User: A tyrosine on one strand of my target, a DUF317 domain-containing protein from Streptacidiphilus, has several nanobody side chains gathered around it. How is this interface built?

Target: MLTDHEATAVLDLITRRGWAVVATPDGNVHGTSPDGRIYLAWLPEDPSAWSRGIIWDLHVRPEHGPGWRQEFGPDTPSTAVAAFLAALLAPVA

Starting nanobody: QVQLVESGGGLVQAGGSLRLSCAASGFTVYTNFMYWYRQAPGKEREWVAAILPYGFGTEYADSVKGRFTISRDNAKNTVYLQMNSLKPEDTAVYYCYVYDSGDYWGQGTQVTVSA

Predicted structure:
Amino acid sequence: MLTDHEATAVLDLITRRGWAVVATPDGNVHGTSPDGRIYLAWLPEDPSAWSRGIIWDLHVRPEHGPGWRQEFGPDTPSTAVAAFLAALLAPVA
Amino acid sequence: QVQLVESGGGLVQAGGSLRLSCAASGFTVYTNFMYWYRQAPGKEREWVAAILPYGFGTEYADSVKGRFTISRDNAKNTVYLQMNSLKPEDTAVYYCYVYDSGDYWGQGTQVTVSA
């Protein structure tokens, strides 16, 4: 099953970028970018996510233009998810 | 295949209440941001409220905060907007909106608040 270090690469990245990060009592984690335009959920304990085969759910809500969404399953390495986010958040300040 | 159908609009006196519904199909409401927007005659469409995925939270425009409540019923795949203490300036067509592999809008439901 998933361990804490499988999420660590992603959680460390968003923490360094100043995201608001909330762990809920059921064991899921929710992150919101400082401008509120990007939301990321890590969902190891959400039954609806499990039934859909996902563990990461990313929502992007740009100030202008359409929003979009990216999901990742439990077989996707967390380092690959982190690389995706790093590219999305470029350029780095 | 994504569809949003609003209902529950109507004519109500100032100070009254109304509940709007947005029945969704083709996607799961629980896992998405769901939004209410409104557009008064001759004005640009404005954001009213949002409900965040997975029960994480809700957000409101300042003009409706404390009077409007967004909620959802996951079993019915439906989002609601409870509108209390209605004012004539709340008169508008109310639209449900989601982004899920594209932008999807409902057809809108008219709310008219008389003095």

Model: That is target Y39, met by binder F33 in CDR1 and P53, Y54 and F56 in CDR2. In CDR3, binder D100 forms a salt bridge with target R69. Numbering runs sequentially along each chain, without an antibody scheme. All structures and effects on binding here are computed, not measured.

User: What do Y35W and F56Y do together?

Model: They are predicted to destabilize the complex greatly. Originally, binder Y35 in CDR1 grazes target R61, and binder F56 rests against target V22, H30 and Y39. Both replacements add bulk, but the variant has no reliable placement, so its contacts cannot explain the loss.

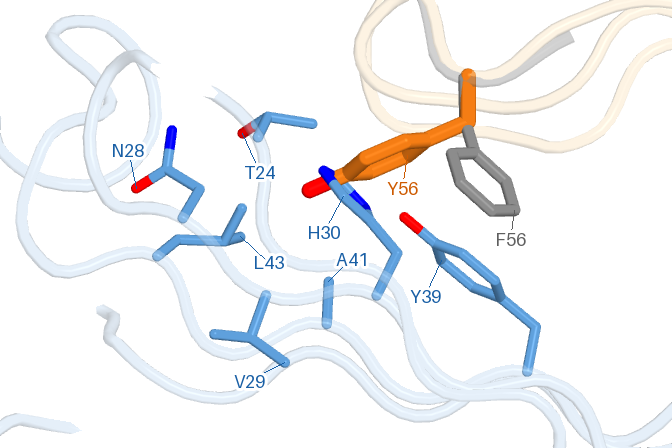
F56Y overlaid on the earlier pose near target H30 and Y39, with the old side chain gray, the new one orange and target residues blue. Only one of the repeated predictions is pictured each time, with dashes for its possible hydrogen bonds; some don't hold up in repeat predictions, and the text doesn't count them.

User: And Y35D with F56N?

Model: Predicted binding is essentially unchanged. Binder D35 gains a salt bridge to target R61, while binder N56 hydrogen-bonds to target H30 but gives up target V22 and Y39. Polar gains may offset lost hydrophobic contact. The starting design remains the reference, the best so far, on which each step builds.

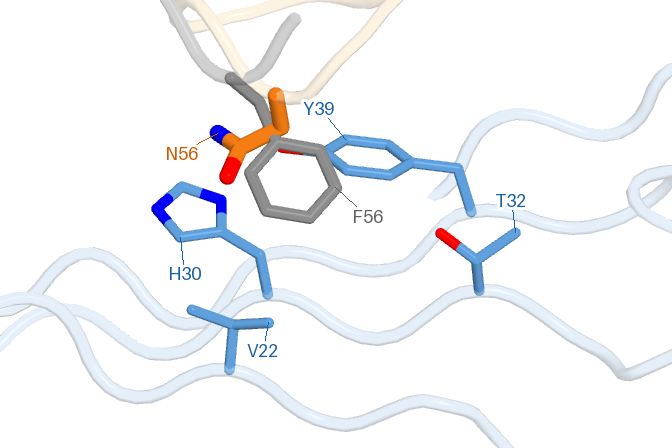
F56N with target V22, H30, T32 and Y39.

User: What about Y54S with Y99D?

Model: This is expected to be a much weaker binder. Binder Y54 lies across target Y39, A41, L43 and D46 and hydrogen-bonds to target D57; binder Y99 in CDR3 covers target V60, R61 and G67. The variant cannot be placed with confidence, perhaps because two broad rings are gone.

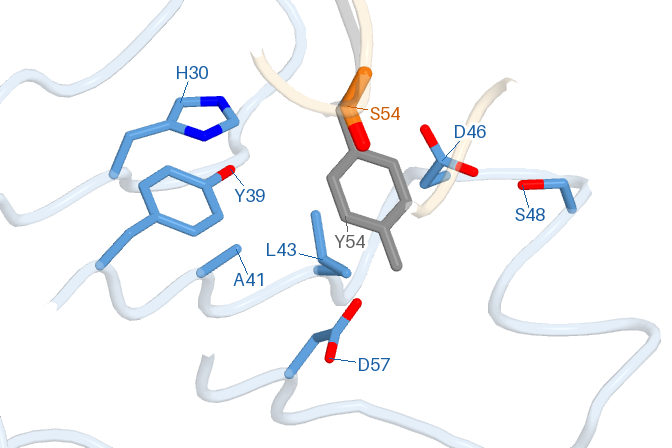
Y54S overlaid on the earlier pose near target Y39, L43 and D57.

User: How does F33K fare?

Model: It is predicted to weaken binding. Binder F33 sits against target Y39, H59 and R61. Lysine's position is uncertain, though a positive charge near that arginine is plausibly unwelcome.

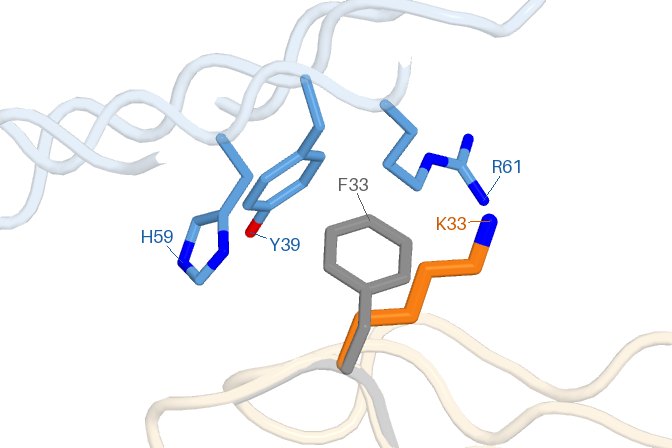
F33K overlaid on the earlier pose near target Y39, H59 and R61.

User: And Y99W?

Model: Predicted binding is improved. Binder W99 keeps the tyrosine's contacts with target V60, R61 and G67 and also reaches target H59, so the larger ring probably buries more surface. This becomes the reference.

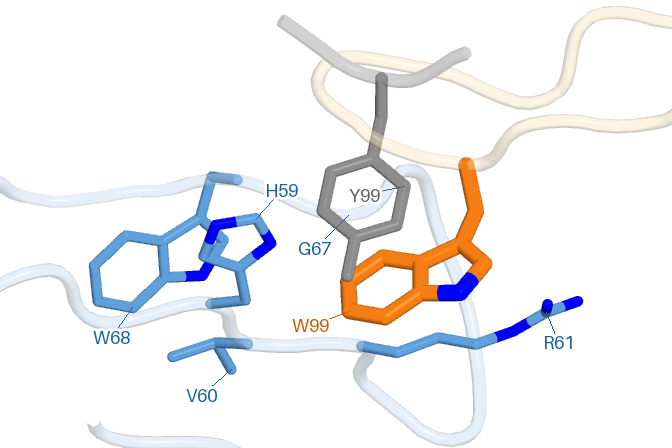
Y99W with target H59, V60, R61 and G67.

User: What does Y54R do?

Model: It is predicted to destabilize the complex severely. The binder loses the tyrosine that touches target A41, L43 and D46 and hydrogen-bonds to target D57. Arginine could in principle pair with either aspartate, but no dependable arrangement emerges.

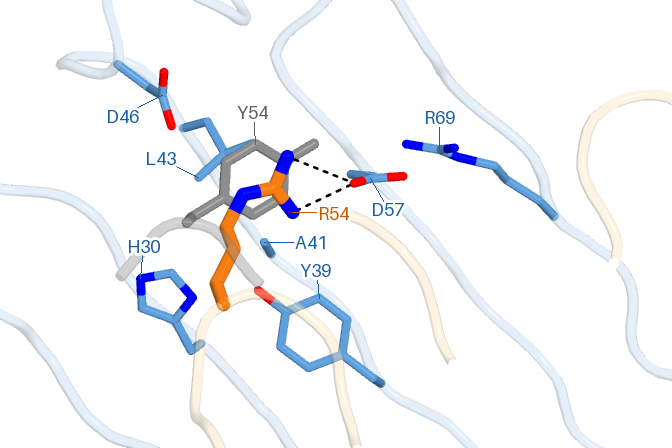
Y54R with target L43, D46, D57 and R69.

User: And Y54R together with F33M?

Model: The pair is predicted to strengthen binding greatly, and becomes the reference. The nanobody shifts. Binder M33 lies against target H59, whereas the phenylalanine touched target Y39. Binder R54 forms a salt bridge with target D57 and a hydrogen bond to target Y39, despite the like charge of target R69 nearby. Binder Y35 now hydrogen-bonds to the backbone of target V60, while binder Y30 lets go of target D46.

Given the previous step, the arginine's effect depends on position 33. Flexible methionine may permit the shift, though F33M alone is untested.

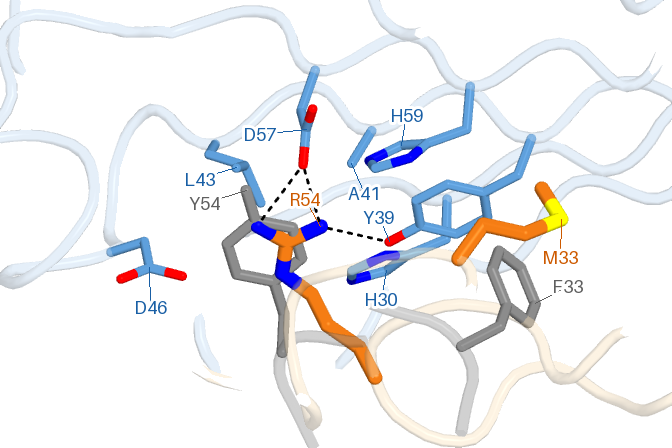
Y54R and F33M with target Y39, D57 and H59.

User: How about Y35H with Y97K?

Model: Predicted binding is sharply reduced. Binder H35 still touches target R61 but loses the bond to target V60. In CDR3, binder Y97 lies along target P66 and G67 and hydrogen-bonds to the G67 backbone; lysine only brushes them. Binder Y37 also loses its bond to G67. Tyrosines seem suited to this exposed backbone, though the two effects cannot be separated.

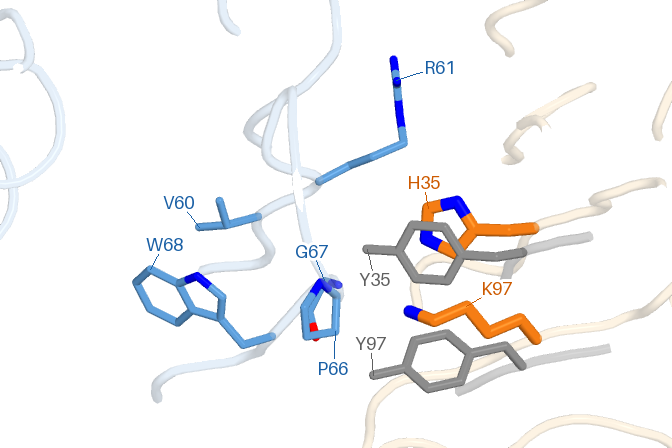
Y35H and Y97K with target V60, R61, P66 and G67.

User: What happens with N32Y and M33S?

Model: A far weaker binder is expected. In CDR1, binder Y32 leans on target R69 where asparagine made a hydrogen bond. Binder S33 gains hydrogen bonds to target H59, but binder Y35 loses its bond to target V60 and binder D100 its salt bridge to R69. Those losses may outweigh the local gain.

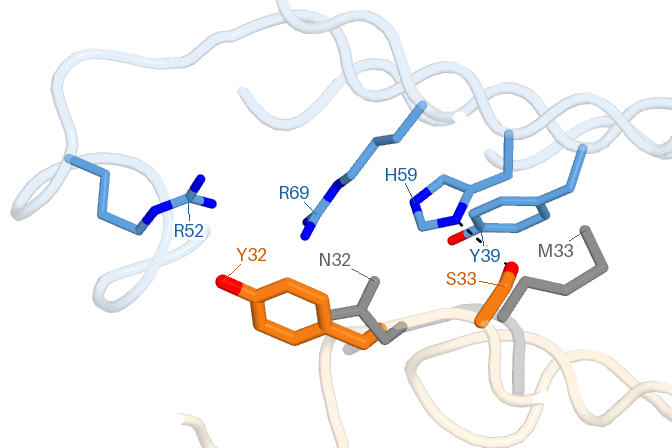
N32Y and M33S with target Y39, H59 and R69.

User: And T31S with D103E?

Model: They are predicted to stabilize the complex, and both enter the reference. Binder T31 in CDR1 hydrogen-bonds to target R69 through backbone, whereas serine only skims the target. In CDR3, binder E103 reaches target P66, where the shorter aspartate had no lasting contact. Binder L52 also gains target T32. The added contacts may help, but neither replacement can be credited alone.

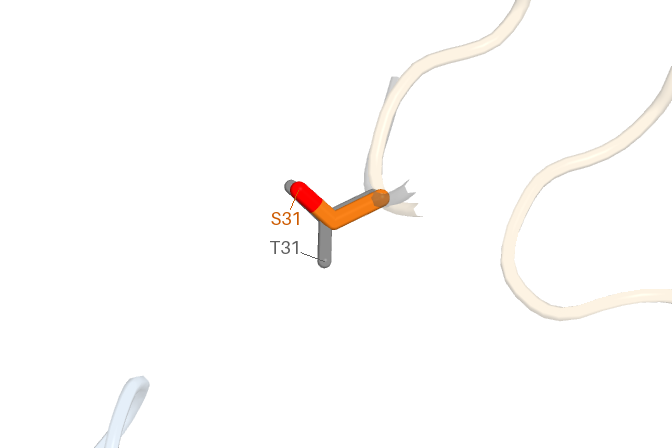
T31S, with no target residue close enough to be drawn.

User: What about N32A with L52P?

Model: They are predicted to weaken binding drastically, leaving no trustworthy pose. Alanine cannot make binder N32's hydrogen bond to target R69. Proline removes the CDR2 leucine that rests on target T32 and Y39, and might distort the loop beside binder P53.

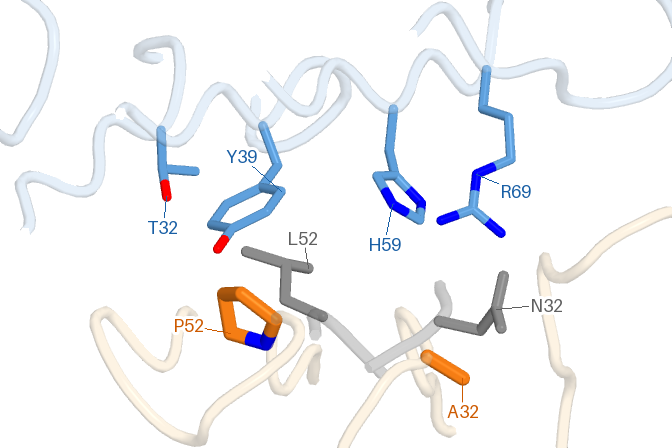
L52P and N32A with target T32, Y39 and R69.

User: And R54G with E103S?

Model: Predicted binding is reduced. Neither new residue holds on to the target, so binder R54's bonds to target Y39 and D57 vanish, as does binder E103's contact with target P66. Binder Y35 loses its bond to target V60 too. The shorter residues presumably lack the reach.

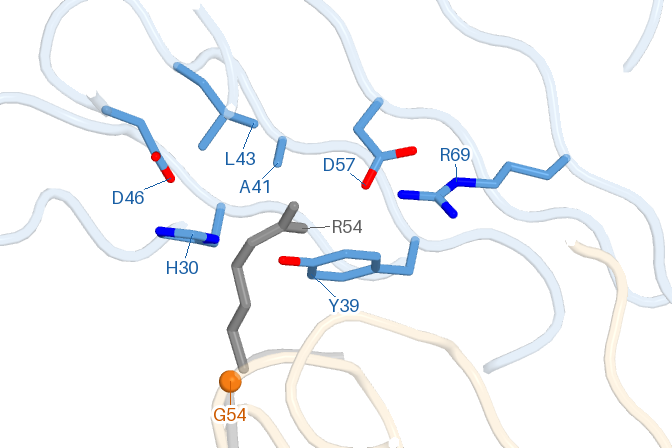
R54G with target Y39, D57 and R69.

User: How do L52W and P53Q fare?

Model: They are predicted to destabilize the complex substantially. Binder W52 touches target T32 and Y39, as leucine does. Binder Q53 gives up proline's contact with target H59 and hydrogen-bonds to target D57, while binder R54 loses both D57 and Y39. The glutamine may compete with the arginine, or the added bulk may displace the loop.

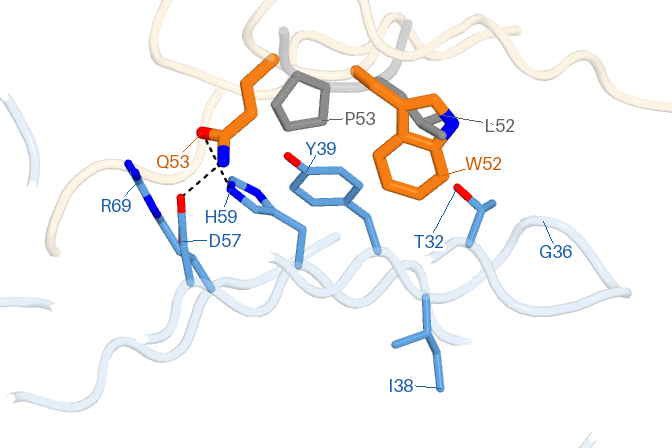
P53Q and L52W with target T32, Y39, D57 and H59.

User: What does Y35W do alone?

Model: Predicted binding is greatly reduced. Binder W35 keeps target G67 but loses target R61 and the bond to the V60 backbone, and binder D100 separates from target R69. Tyrosine's hydroxyl and shape appear to suit this pose better.

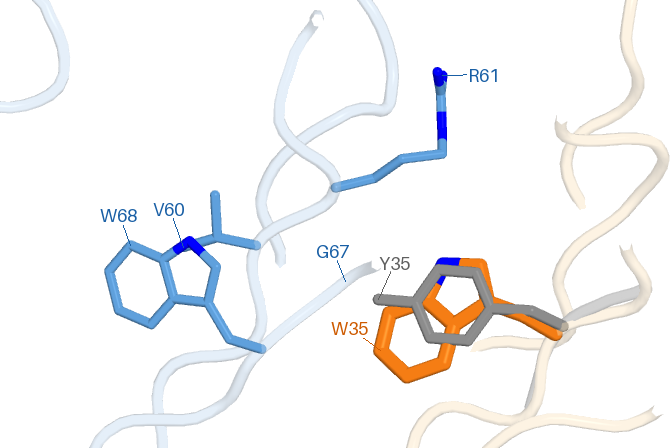
Y35W with target V60, R61 and G67.

User: And S31D with M33L?

Model: This is expected to be a much weaker binder. Binder D31 gains hydrogen bonds to target S48 and, through backbone, R69; binder L33 touches target H59 as methionine does. However, binder D100 loses its salt bridge to R69, and binder L52 leaves target T32. The local contacts alone do not explain so large a drop.

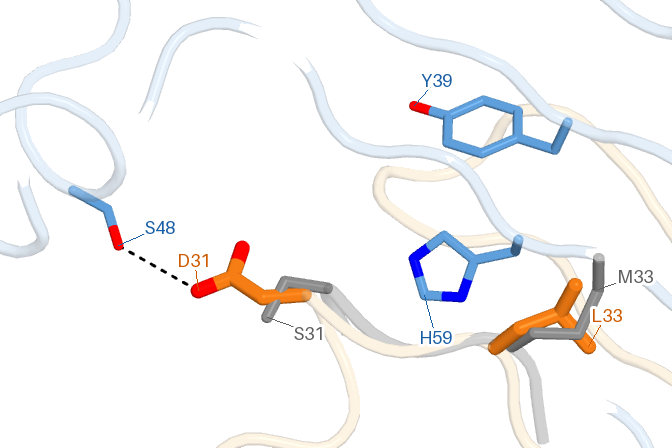
S31D and M33L with target Y39, S48 and H59.

User: What about R54V with W99Q?

Model: The pair is predicted to weaken binding severely, and no clear docking emerges. Valine cannot reproduce binder R54's bonds to target Y39 and D57. Glutamine removes the ring of binder W99, which in the reference spans target G67, W68 and R69. Either loss could be responsible.

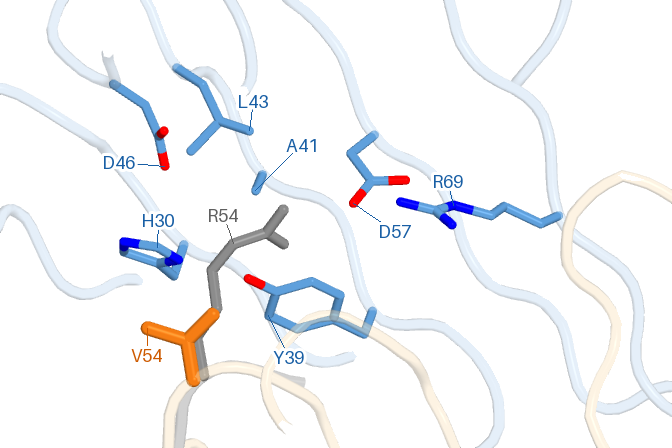
R54V overlaid on the earlier pose near target Y39, D57 and R69.

User: Which design is best overall?

Model: The reference carrying T31S, F33M, Y54R, Y99W and D103E. It has a confidently modelled interface and is expected to be a far stronger binder than the start.

Its sequence: QVQLVESGGGLVQAGGSLRLSCAASGFTVYSNMMYWYRQAPGKEREWVAAILPRGFGTEYADSVKGRFTISRDNAKNTVYLQMNSLKPEDTAVYYCYVWDSGEYWGQGTQVTVSA

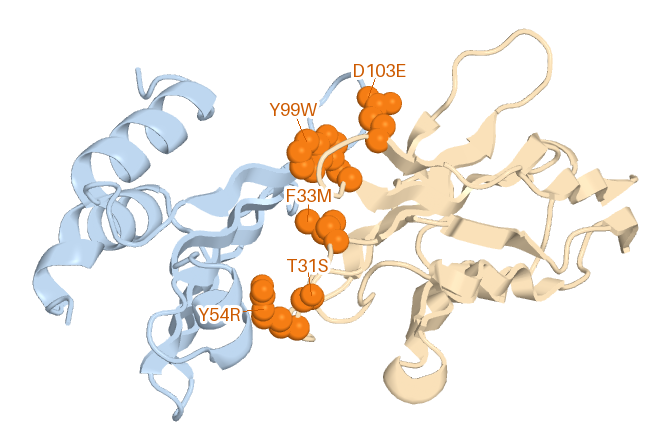
The whole final complex, target pale blue and binder pale orange, with side chains that differ from the start as orange spheres.

User: What does this target want from a binder?

Model: Around target Y39, the predictions favor hydrophobic contact from binder L52, P53 and F56, although asparagine at 56 is tolerated alongside D35 in the starting pose. They favor arginine at binder 54 to pair with target D57, with methionine at 33 against target H59; with phenylalanine at 33, tyrosine is preferred at 54.

Along target V60 to R69, they favor aromatics: binder Y35, Y37 and Y97 hydrogen-bonding to backbone, and a broad tryptophan at 99. Binder N32 and D100 supply polar and acidic partners for target R69, and serine at 31 with glutamate at 103 is favored as a pair.

They argue against lysine at binder 33 and tryptophan at 35 and, from paired replacements only, against small residues at 54, polar ones at 99, and reshaping 52 and 53. Above all, they disfavor new hydrogen bonds that come at the cost of the salt bridges to target D57 and R69.